The antibody fragment covered a patch of a Microviridae nonstructural protein where helices met strands and loops, mixing exposed hydrophobic side chains with charged ones. Nothing was tested at the bench: every structure and every effect on binding was a computed prediction.

Target sequence: MIYNFYSVRDQLVGFMTPVLEVNDSVAVRNFTHAVKNKDSLMYSHSKYYDLYRIGVFDSDTGKIDSVLPDLICSGSSVLIDKE

Starting antibody: VH: EVQLVQSGAEVKKPGESLKISCQAFGYTFTDYSIEWIRQMPGQGLEWIGLIYPGASHTNYNENFKGQATLSADKSSSTAYLQWSSLKASDTAMYFCARKNEDINTSKPIEYWGQGTMVTVSS VL: DVVMTQTPLSLPVTPGEPASISCTSGQSLDEELSRDRLHWYLQKPGQSPKLLIYKASNRASGVPDRFSGSGSGTDFTLKISRVEAEDVGVYFCSQKVNTRYTFGQGTKLEIK

Predicted structure:
């Protein structure tokens, strides 16, 4: 099965520890949920956090391939949506 | 087979609102974004924005904020574009579209609806 | 906002002759990213746009090998080695920058 590697990029620090998700929609759902968490740093500083797709993982072979980082969702776009 | 089917052509007057539907077939609707793009007569293409139905997340071209509203109904696998207070300059063909999933880096737009012609005239 | 400039805007071609369309991006990305984000579409008369070339040089499924793309940085080219009647339509280049797509103004290819 093919998974994608996603990483939140903190503009002040760099790319955070990546996670595997099956597709961009799941990654966006999880990222937007984290940004909307009012107790999180991502809520108060959302413009510093962006979600990137950075790789591919084949769970049948164990093969990992990097991709050129592709911006999927900006943190600044999340809090424009009405709560 | 992936297919996007849009609602029919509309004739509107300035100041009226618009709601275009885009029904998705042949894939899991909540797994992908829907892109919205318009083409004014004899001109190029303008990206309006996107919606991720599975994430309830939208992102808009800054030029269309306050005018365009994107929504989706997961139970009917249908995305919607609403446009408030139409102007004559909003006369265009409006497309919904989906990215190609199989390309492992950049995901180009590959699947397009048939388009919805909207004519705004007095 | 990124401006994509295509030349020519109108391209009359005799069947069997080659054609070339240029696309210049107004935004400088590093060369690898610029190729990865650059795509070409063909909109045949009365139809929706259709993906033709992705990542500057890769043909989409079902696209004949007479179509080829090249370039990097800000300058990209689409070539048709021998134009056929079915190739008529409007050709658009597109670049994805961040989460947004921008499109060239289009090149109308016609048989003369």
């Amino acid at each position: 099965m093919i998974y994608n590697f996603y990483s939140v990029r903190d503009q002040l620090v760099g790319f955070m520890t990546p996670v595997l998700e099956v597709n961009d929609s799941v990654a966006v759902r999880n990222f937007t949920h984290a940004v909307k968490n009012k107790d999180s740093l991502m809520y108060s500083h959302s413009k510093y956090y962006d979600l990137y797709r950075i790789g591919v993982f084949d769970s049948d072979t164990g093969k990992i391939d990097s991709v050129l980082p592709d911006l999927i969702c900006s943190g600044s776009s999340v809090l424009i949506d009405k709560e | 087979e992936v297919q996007l089917v849009q609602s029919g052509a509309e004739v509107k007057k300035p100041g009226e609102s618009l709601k275009i539907s885009c029904q998705a077939f042949g894939y899991t609707f909540t797994d992908y974004s829907i892109e919205w793009i318009r083409q004014m007569p004899g001109q190029g293409l303008e990206w309006i924005g996107l919606i991720y139905p599975g994430a309830s997340h939208t992102n808009y071209n800054e030029n269309f904020k306050g005018q365009a509203t994107l929504s989706a109904d997961k139970s009917s696998s249908t995305a919607y574009l609403q446009w408030s207070s139409l102007k004559a300059s909003d006369t265009a063909m409006y497309f919904c579209a989906r990215k190609n999933e199989d390309i492992n880096t950049s995901k180009p737009i590959e699947y397009w609806g048939q388009g919805t012609m909207v004519t705004v005239s007095s | 906002d990124v401006v994509m400039t295509q030349t020519p805007l109108s391209l009359p071609v005799t069947p069997g002759e080659p054609a070339s369309i240029s696309c210049t991006s107004g935004q400088s990305l590093d060369e690898e990213l610029s190729r990865d984000r650059l795509h070409w579409y063909l909109q045949k008369p009365g139809q929706s746009p259709k993906l033709l070339i992705y990542k500057a040089s890769n043909r989409a499924s079902g696209v004949p090998d007479r179509f080829s793309g090249s370039g990097s940085g800000t300058d990209f080219t689409l070539k048709i080695s021998r134009v056929e009647a079915e190739d008529v339509g409007v050709y658009f280049c597109s670049q994805k920058v961040n989460t947004r797509y921008t499109f060239g103004q289009g090149t109308k290819l016609e048989i003369k």

Numbering ran sequentially along each chain, not by an antibody scheme. Antibody residues are marked heavy or light here, and unmarked residues are the target's. Initially, the heavy chain lay mainly against the helical surface around S25, V28 and S77, while the light chain covered L68 to I72. Each round mutated the best design so far, called the parent.

Round 1 changed heavy G to L at position 54, H to Y at 57 and I to P at 103. The glycine had grazed S25 and R29, and the isoleucine had no lasting contact. The histidine had nestled among V28, T32, C73, S77 and V78, hydrogen bonding to S77.

For binding, the trio was predicted to be beneficial, and it was kept. Leucine rested against V26 and R29, proline met V56, and tyrosine filled the histidine's site but bonded to the S74 backbone. Added nonpolar contact probably helped, though no single mutation could be credited.

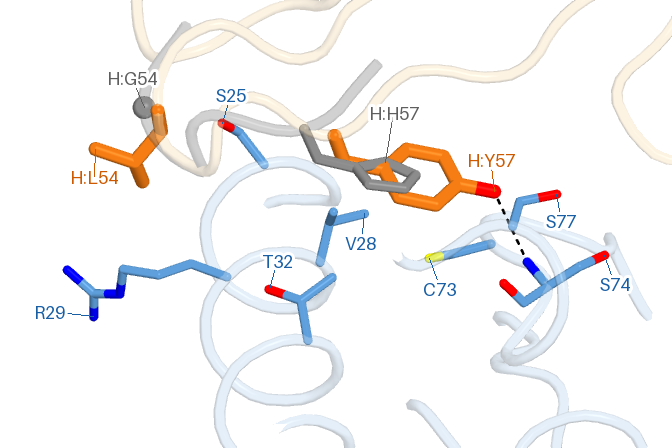
Heavy H to Y at 57 and G to L at 54 near V28, R29 and S74, with old side chains gray, new ones orange and target residues blue. Only one of the repeated predictions is pictured each time, with dashes for its possible hydrogen bonds; only those that persist from model to model count as bonds in the text.

Round 2 changed heavy T to P at position 30, whose backbone bonded to S25, and heavy Y to D at 57, in the site between V28 and V78. The variant was predicted to be far less able to bind and was dropped. Proline kept the backbone bond. Aspartate touched V28 and bonded to T32 but left C73, S77 and V78, and its charge may have suited this largely nonpolar site poorly.

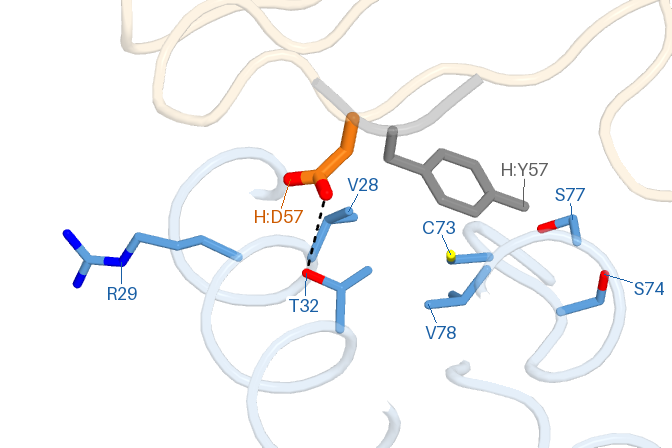
Heavy Y to D at 57, with V28, T32, C73 and V78.

Round 3 changed heavy Y to N at position 32 and light N to G at 98. The tyrosine had brushed S25, and the asparagine had leaned on L71. Of parent and variant, the better predicted binder was the variant, which became the parent. Heavy N32 made a backbone hydrogen bond to S25, while light G98 scarcely reached L71. A smaller heavy-chain residue may have let its loop settle against the helix.

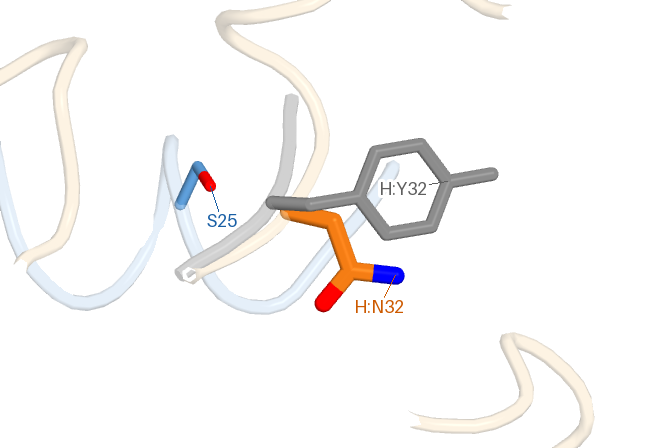
Heavy Y to N at 32, beside S25.

Round 4 changed heavy T to L at position 30, D to Y at 31 and Y to F at 57, plus light L to S at 33. The first two had backbone bonds to S25, the aspartate also bonded to N23, the tyrosine bonded to S77, and the leucine touched L68.

Computed binding strength shrank sharply, and the parent stayed. The bonds to N23 and S77 vanished and the antibody shifted, losing contacts with R53 and L68. Removing polar anchors, including the tyrosine hydroxyl, plausibly unsettled it.

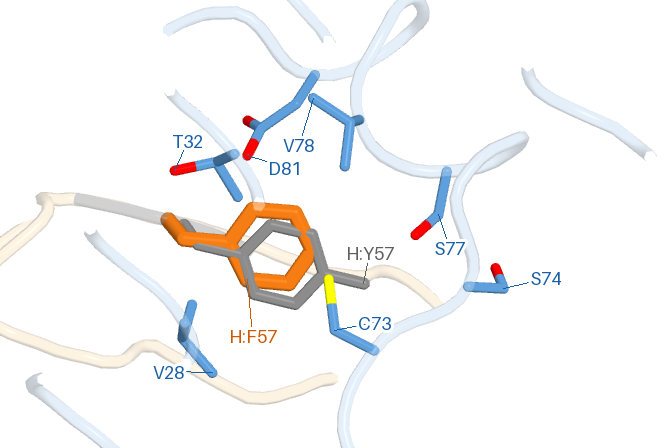
Heavy Y to F at 57, with V28, T32 and S77.

Round 5 changed heavy N to F at position 32, whose backbone bonded to S25, and light T to V at 99, which touched L71. Modelled recognition of the target was intact but no better, so the parent remained. Valine added contact with I72, whereas phenylalanine lost the S25 bond. A gain and a loss may have cancelled.

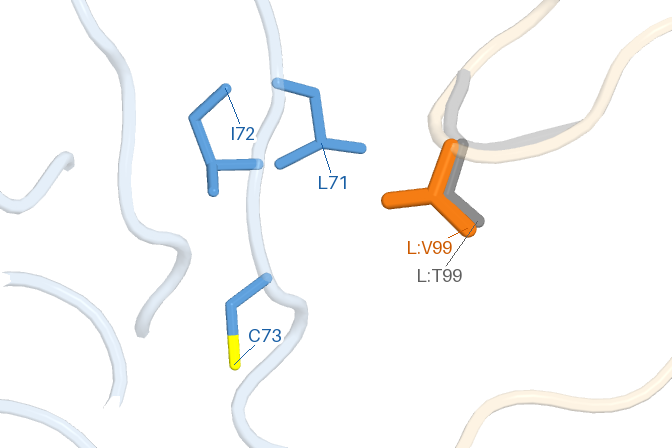
Light T to V at 99, beside L71 and I72.

Round 6 paired heavy N to F at position 32, again at the S25 contact, with heavy N to Y at 104, which had skimmed V56 and V67. The pair was predicted to be strongly detrimental to binding and was discarded. Tyrosine reached V56, but the S25 bond disappeared, heavy L54 left S25, and heavy P103 left R53 and V56. The two bulky rings together perhaps displaced their neighbors.

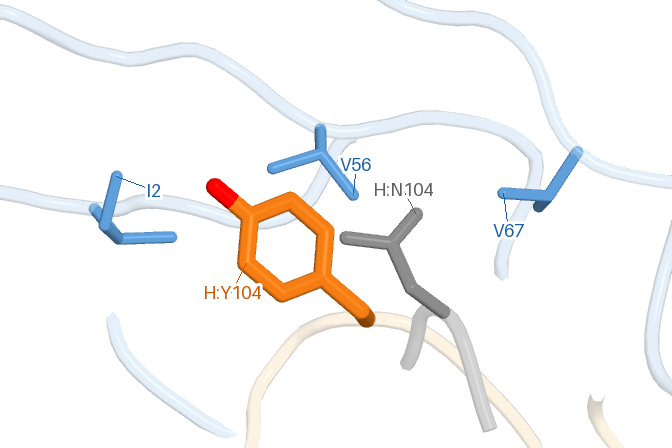
Heavy N to Y at 104, near V56 and V67.

Round 7 combined heavy N to F at position 32, beside S25, with heavy E to S at 101, which had no stable target contact. This was expected to leave the antibody much less able to bind, and it was rejected. No reliable complex emerged, so contacts offered no explanation. Since round 5 had tolerated the phenylalanine, the glutamate may have supported its loop's shape.

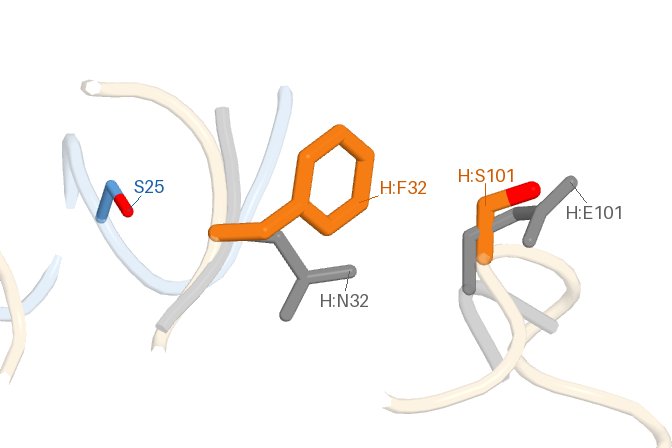
Heavy N to F at 32 and E to S at 101, with S25.

Round 8 changed heavy Y to N at position 57, N to Y at 104 and K to N at 107, plus light L to E at 33. The tyrosine had filled the V28 site, and the asparagine had grazed V56 and V67. The lysine had formed a salt bridge with D24 while lying against the like-charged R53, and the leucine had touched L68.

Neither parent nor variant was clearly the better predicted binder, so the parent stood. Heavy N57 retained only V28 and a bond to T32, and light E33 nearly lost L68. However, heavy Y104 lay on V56 and V67 and bonded to D65, and heavy N107 bonded to R53. These gains, with relief of charge repulsion, possibly offset the losses.

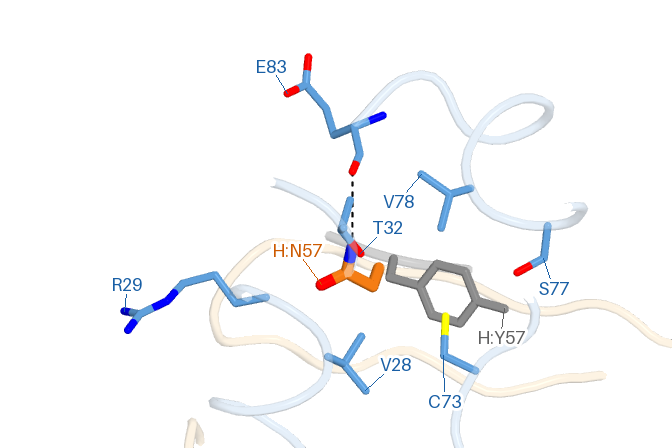
Heavy Y to N at 57, with V28, T32 and S77.

Round 9 changed heavy A to W at position 55, which sat against R29, and light G to I at 98, at the fringe of L71. Predicted binding strength fell steeply, and neither mutation survived. The antibody could not be placed with confidence. Either large side chain might have crowded the interface or distorted its loop.

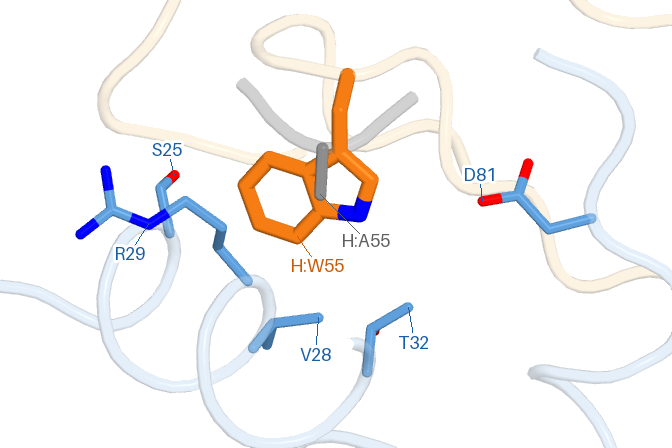
Heavy A to W at 55, near V28, R29 and T32.

Round 10 changed heavy Y to H at position 57 and N to Y at 104, plus light D to S at 30 and T to V at 99. The tyrosine had occupied the V28 site, the asparagine had brushed V56 and V67, the aspartate had no regular partner on the target, and the threonine had touched L71.

Predicted recognition was better, and this variant became the parent. Histidine preserved the ring's contacts and the S77 bond, tyrosine covered V56 and bonded to D65, and valine spanned L71 and I72. Extending the interface while keeping a ring at heavy 57 probably helped, although heavy Y104 and light V99 had both appeared in earlier variants that did not improve.

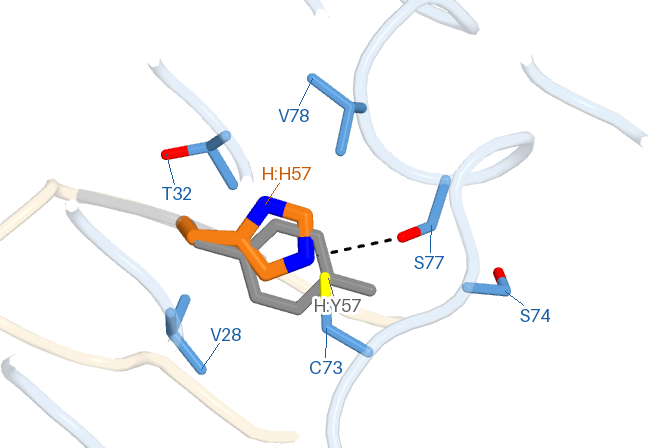
Heavy Y to H at 57, with V28, C73 and S77.

Round 11 changed heavy Y to S at position 104, the partner of V56 and D65, and light L to K at 33, which lay on L68. For binding, the pair was computed to be about neutral, and the parent was retained. Serine made no lasting contact and lysine only skimmed L68 and P69, while heavy P103 regained a contact with R53. Neither replaced side chain therefore seemed essential.

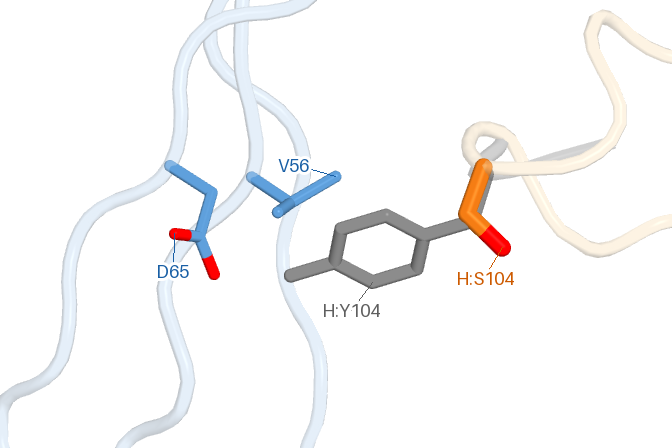
Heavy Y to S at 104, beside V56 and D65.

Round 12 changed heavy T to R at position 30, D to A at 31, Y to S at 52 and N to G at 59. The first two had bonded to S25, the aspartate also to N23. The tyrosine had lain across D24, S25 and V28, and the asparagine had grazed S77.

The variant was predicted to be far less able to bind and was set aside. It yielded no dependable binding arrangement. Stripping the ring and the N23 bond together may have removed too much support around the helix.

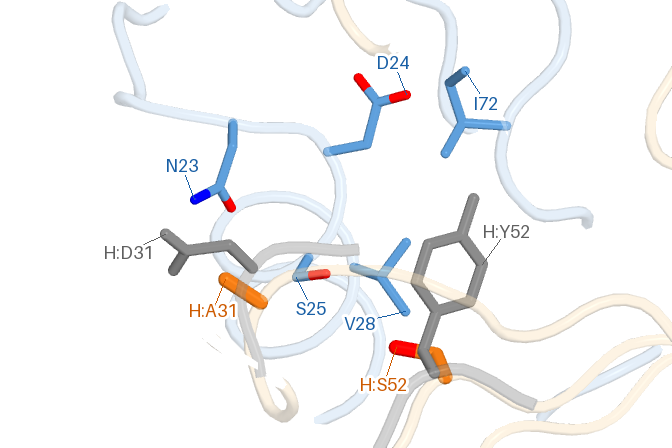
Heavy Y to S at 52 and D to A at 31, overlaid on the parent's pose near N23, D24, S25 and V28.

Round 13 changed heavy A to N at position 55 and Y to L at 104, plus light L to Y at 33 and D to L at 36. The alanine had touched R29, the tyrosine V56 and D65, and both light residues L68.

Of the two designs, the better predicted binder was the parent, which stayed. Asparagine kept R29 and added a bond to T32, heavy L104 kept V56 but lost D65, and both light replacements still met L68. These contacts did not explain the decline, since losing D65 had been tolerated in round 11.

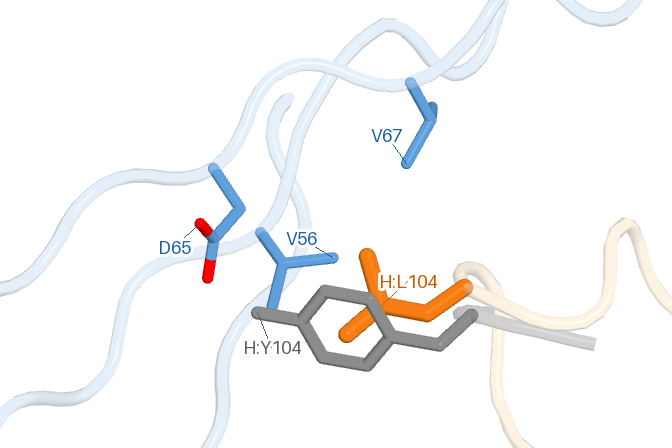
Heavy Y to L at 104, with V56, D65 and V67.

Round 14 changed heavy Y to K at position 52, which had covered D24, S25 and V28, and heavy N to A at 59, just within reach of S77. Modelled binding strength shrank greatly, and the variant was abandoned. No trustworthy pose was found. A flexible, charged lysine was probably a poor substitute for a flat ring, even near acidic D24, though the alanine could have contributed.

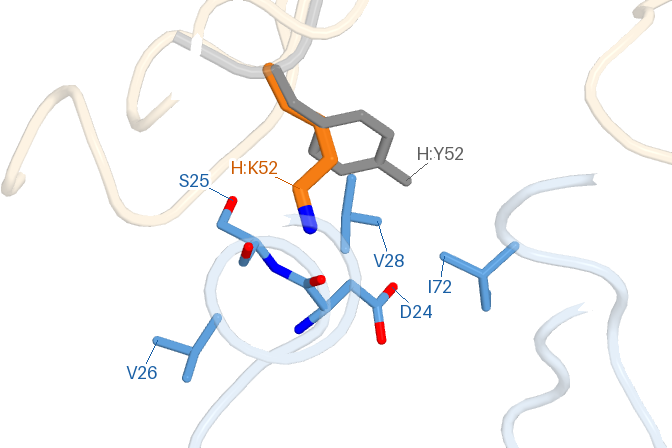
Heavy Y to K at 52, overlaid on the parent's pose near D24, S25 and V28.

Round 15 changed heavy Y to F at position 52 and H to T at 57, plus light L to V at 33 and K to H at 96. Both rings had pressed on V28 and its surroundings, and the leucine on L68. The lysine had formed a salt bridge with D70 and bonded to the L71 backbone.

Computed recognition was poorer, so the parent continued. Phenylalanine preserved the tyrosine's contacts, but threonine held only V28 and a bond to T32, and valine hardly reached L68. Light H96 offered D70 a hydrogen bond in place of the salt bridge. Thinner packing and the lost charge pair were plausible causes.

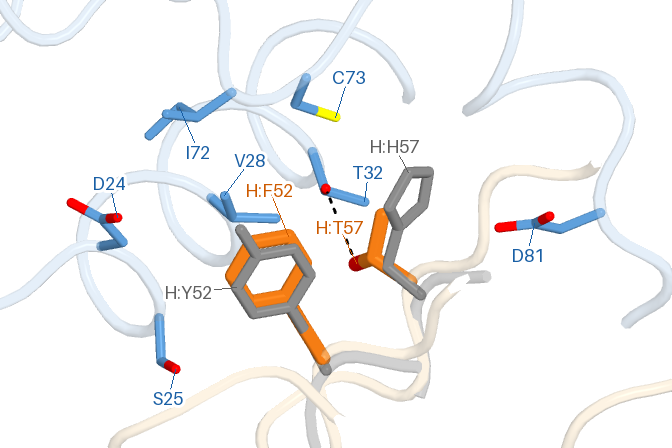
Heavy H to T at 57 and Y to F at 52, with D24, V28 and T32.

Round 16 changed heavy Y to W at position 52, over D24, S25 and V28, and heavy H to Y at 57, in the site between V28 and V78. The pair was predicted to be highly detrimental to binding and was not kept. The complex could not be modelled reliably. Because earlier parents had carried heavy Y57, the bulkier tryptophan was the likelier cause, perhaps by crowding that ring near V28.

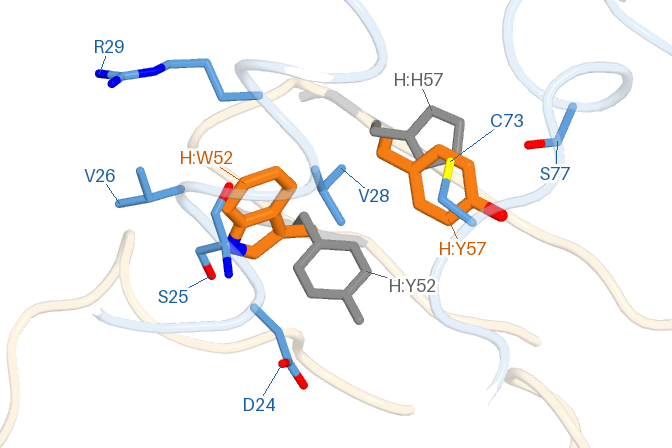
Heavy H to Y at 57 and Y to W at 52, overlaid on the parent's pose near D24, V28 and S77.

The best design overall came from round 10. It had a confidently modelled interface and was predicted to bind far better than the start. It carried heavy N32, L54, P103 and Y104 and light S30, G98 and V99, with heavy H57 restored.

Final antibody: VH: EVQLVQSGAEVKKPGESLKISCQAFGYTFTDNSIEWIRQMPGQGLEWIGLIYPLASHTNYNENFKGQATLSADKSSSTAYLQWSSLKASDTAMYFCARKNEDPYTSKPIEYWGQGTMVTVSS VL: DVVMTQTPLSLPVTPGEPASISCTSGQSLSEELSRDRLHWYLQKPGQSPKLLIYKASNRASGVPDRFSGSGSGTDFTLKISRVEAEDVGVYFCSQKVGVRYTFGQGTKLEIK

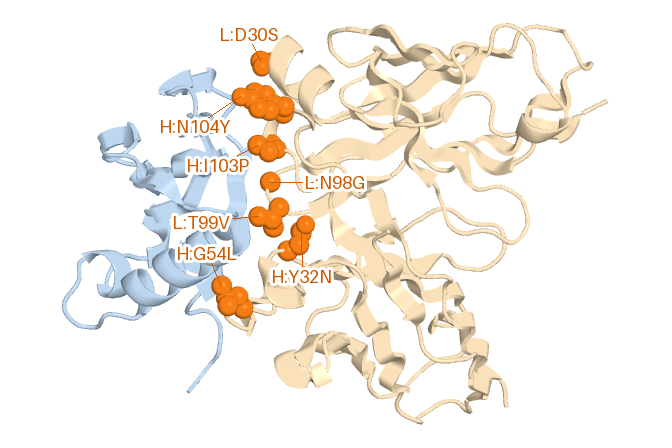
The final complex, with the target pale blue, the antibody pale orange and side chains differing from the start as orange spheres.

The predictions favored two rings on the target's helical surface: tyrosine at heavy 52, and histidine or tyrosine at heavy 57, able both to pack and to hydrogen bond. Around them, they favored backbone bonds from heavy 30 to 32 to S25, aspartate at heavy 31 for N23, leucine at heavy 54, a small alanine at heavy 55 and proline at heavy 103 against V56. In the light chain, the preferred designs set positive R37 and K96 against the target's D70, and the best placed nonpolar light V99 over L71 and I72. Heavy 104 and light 33 appeared more forgiving.

Because mutations always came in groups, the cautions were inferences too. The predictions disfavored variants with a small, charged or oversized residue at heavy 52, aspartate or phenylalanine at heavy 57, added bulk at heavy 55 and light 98, or loss of heavy E101, even though that glutamate made no steady contact with the target.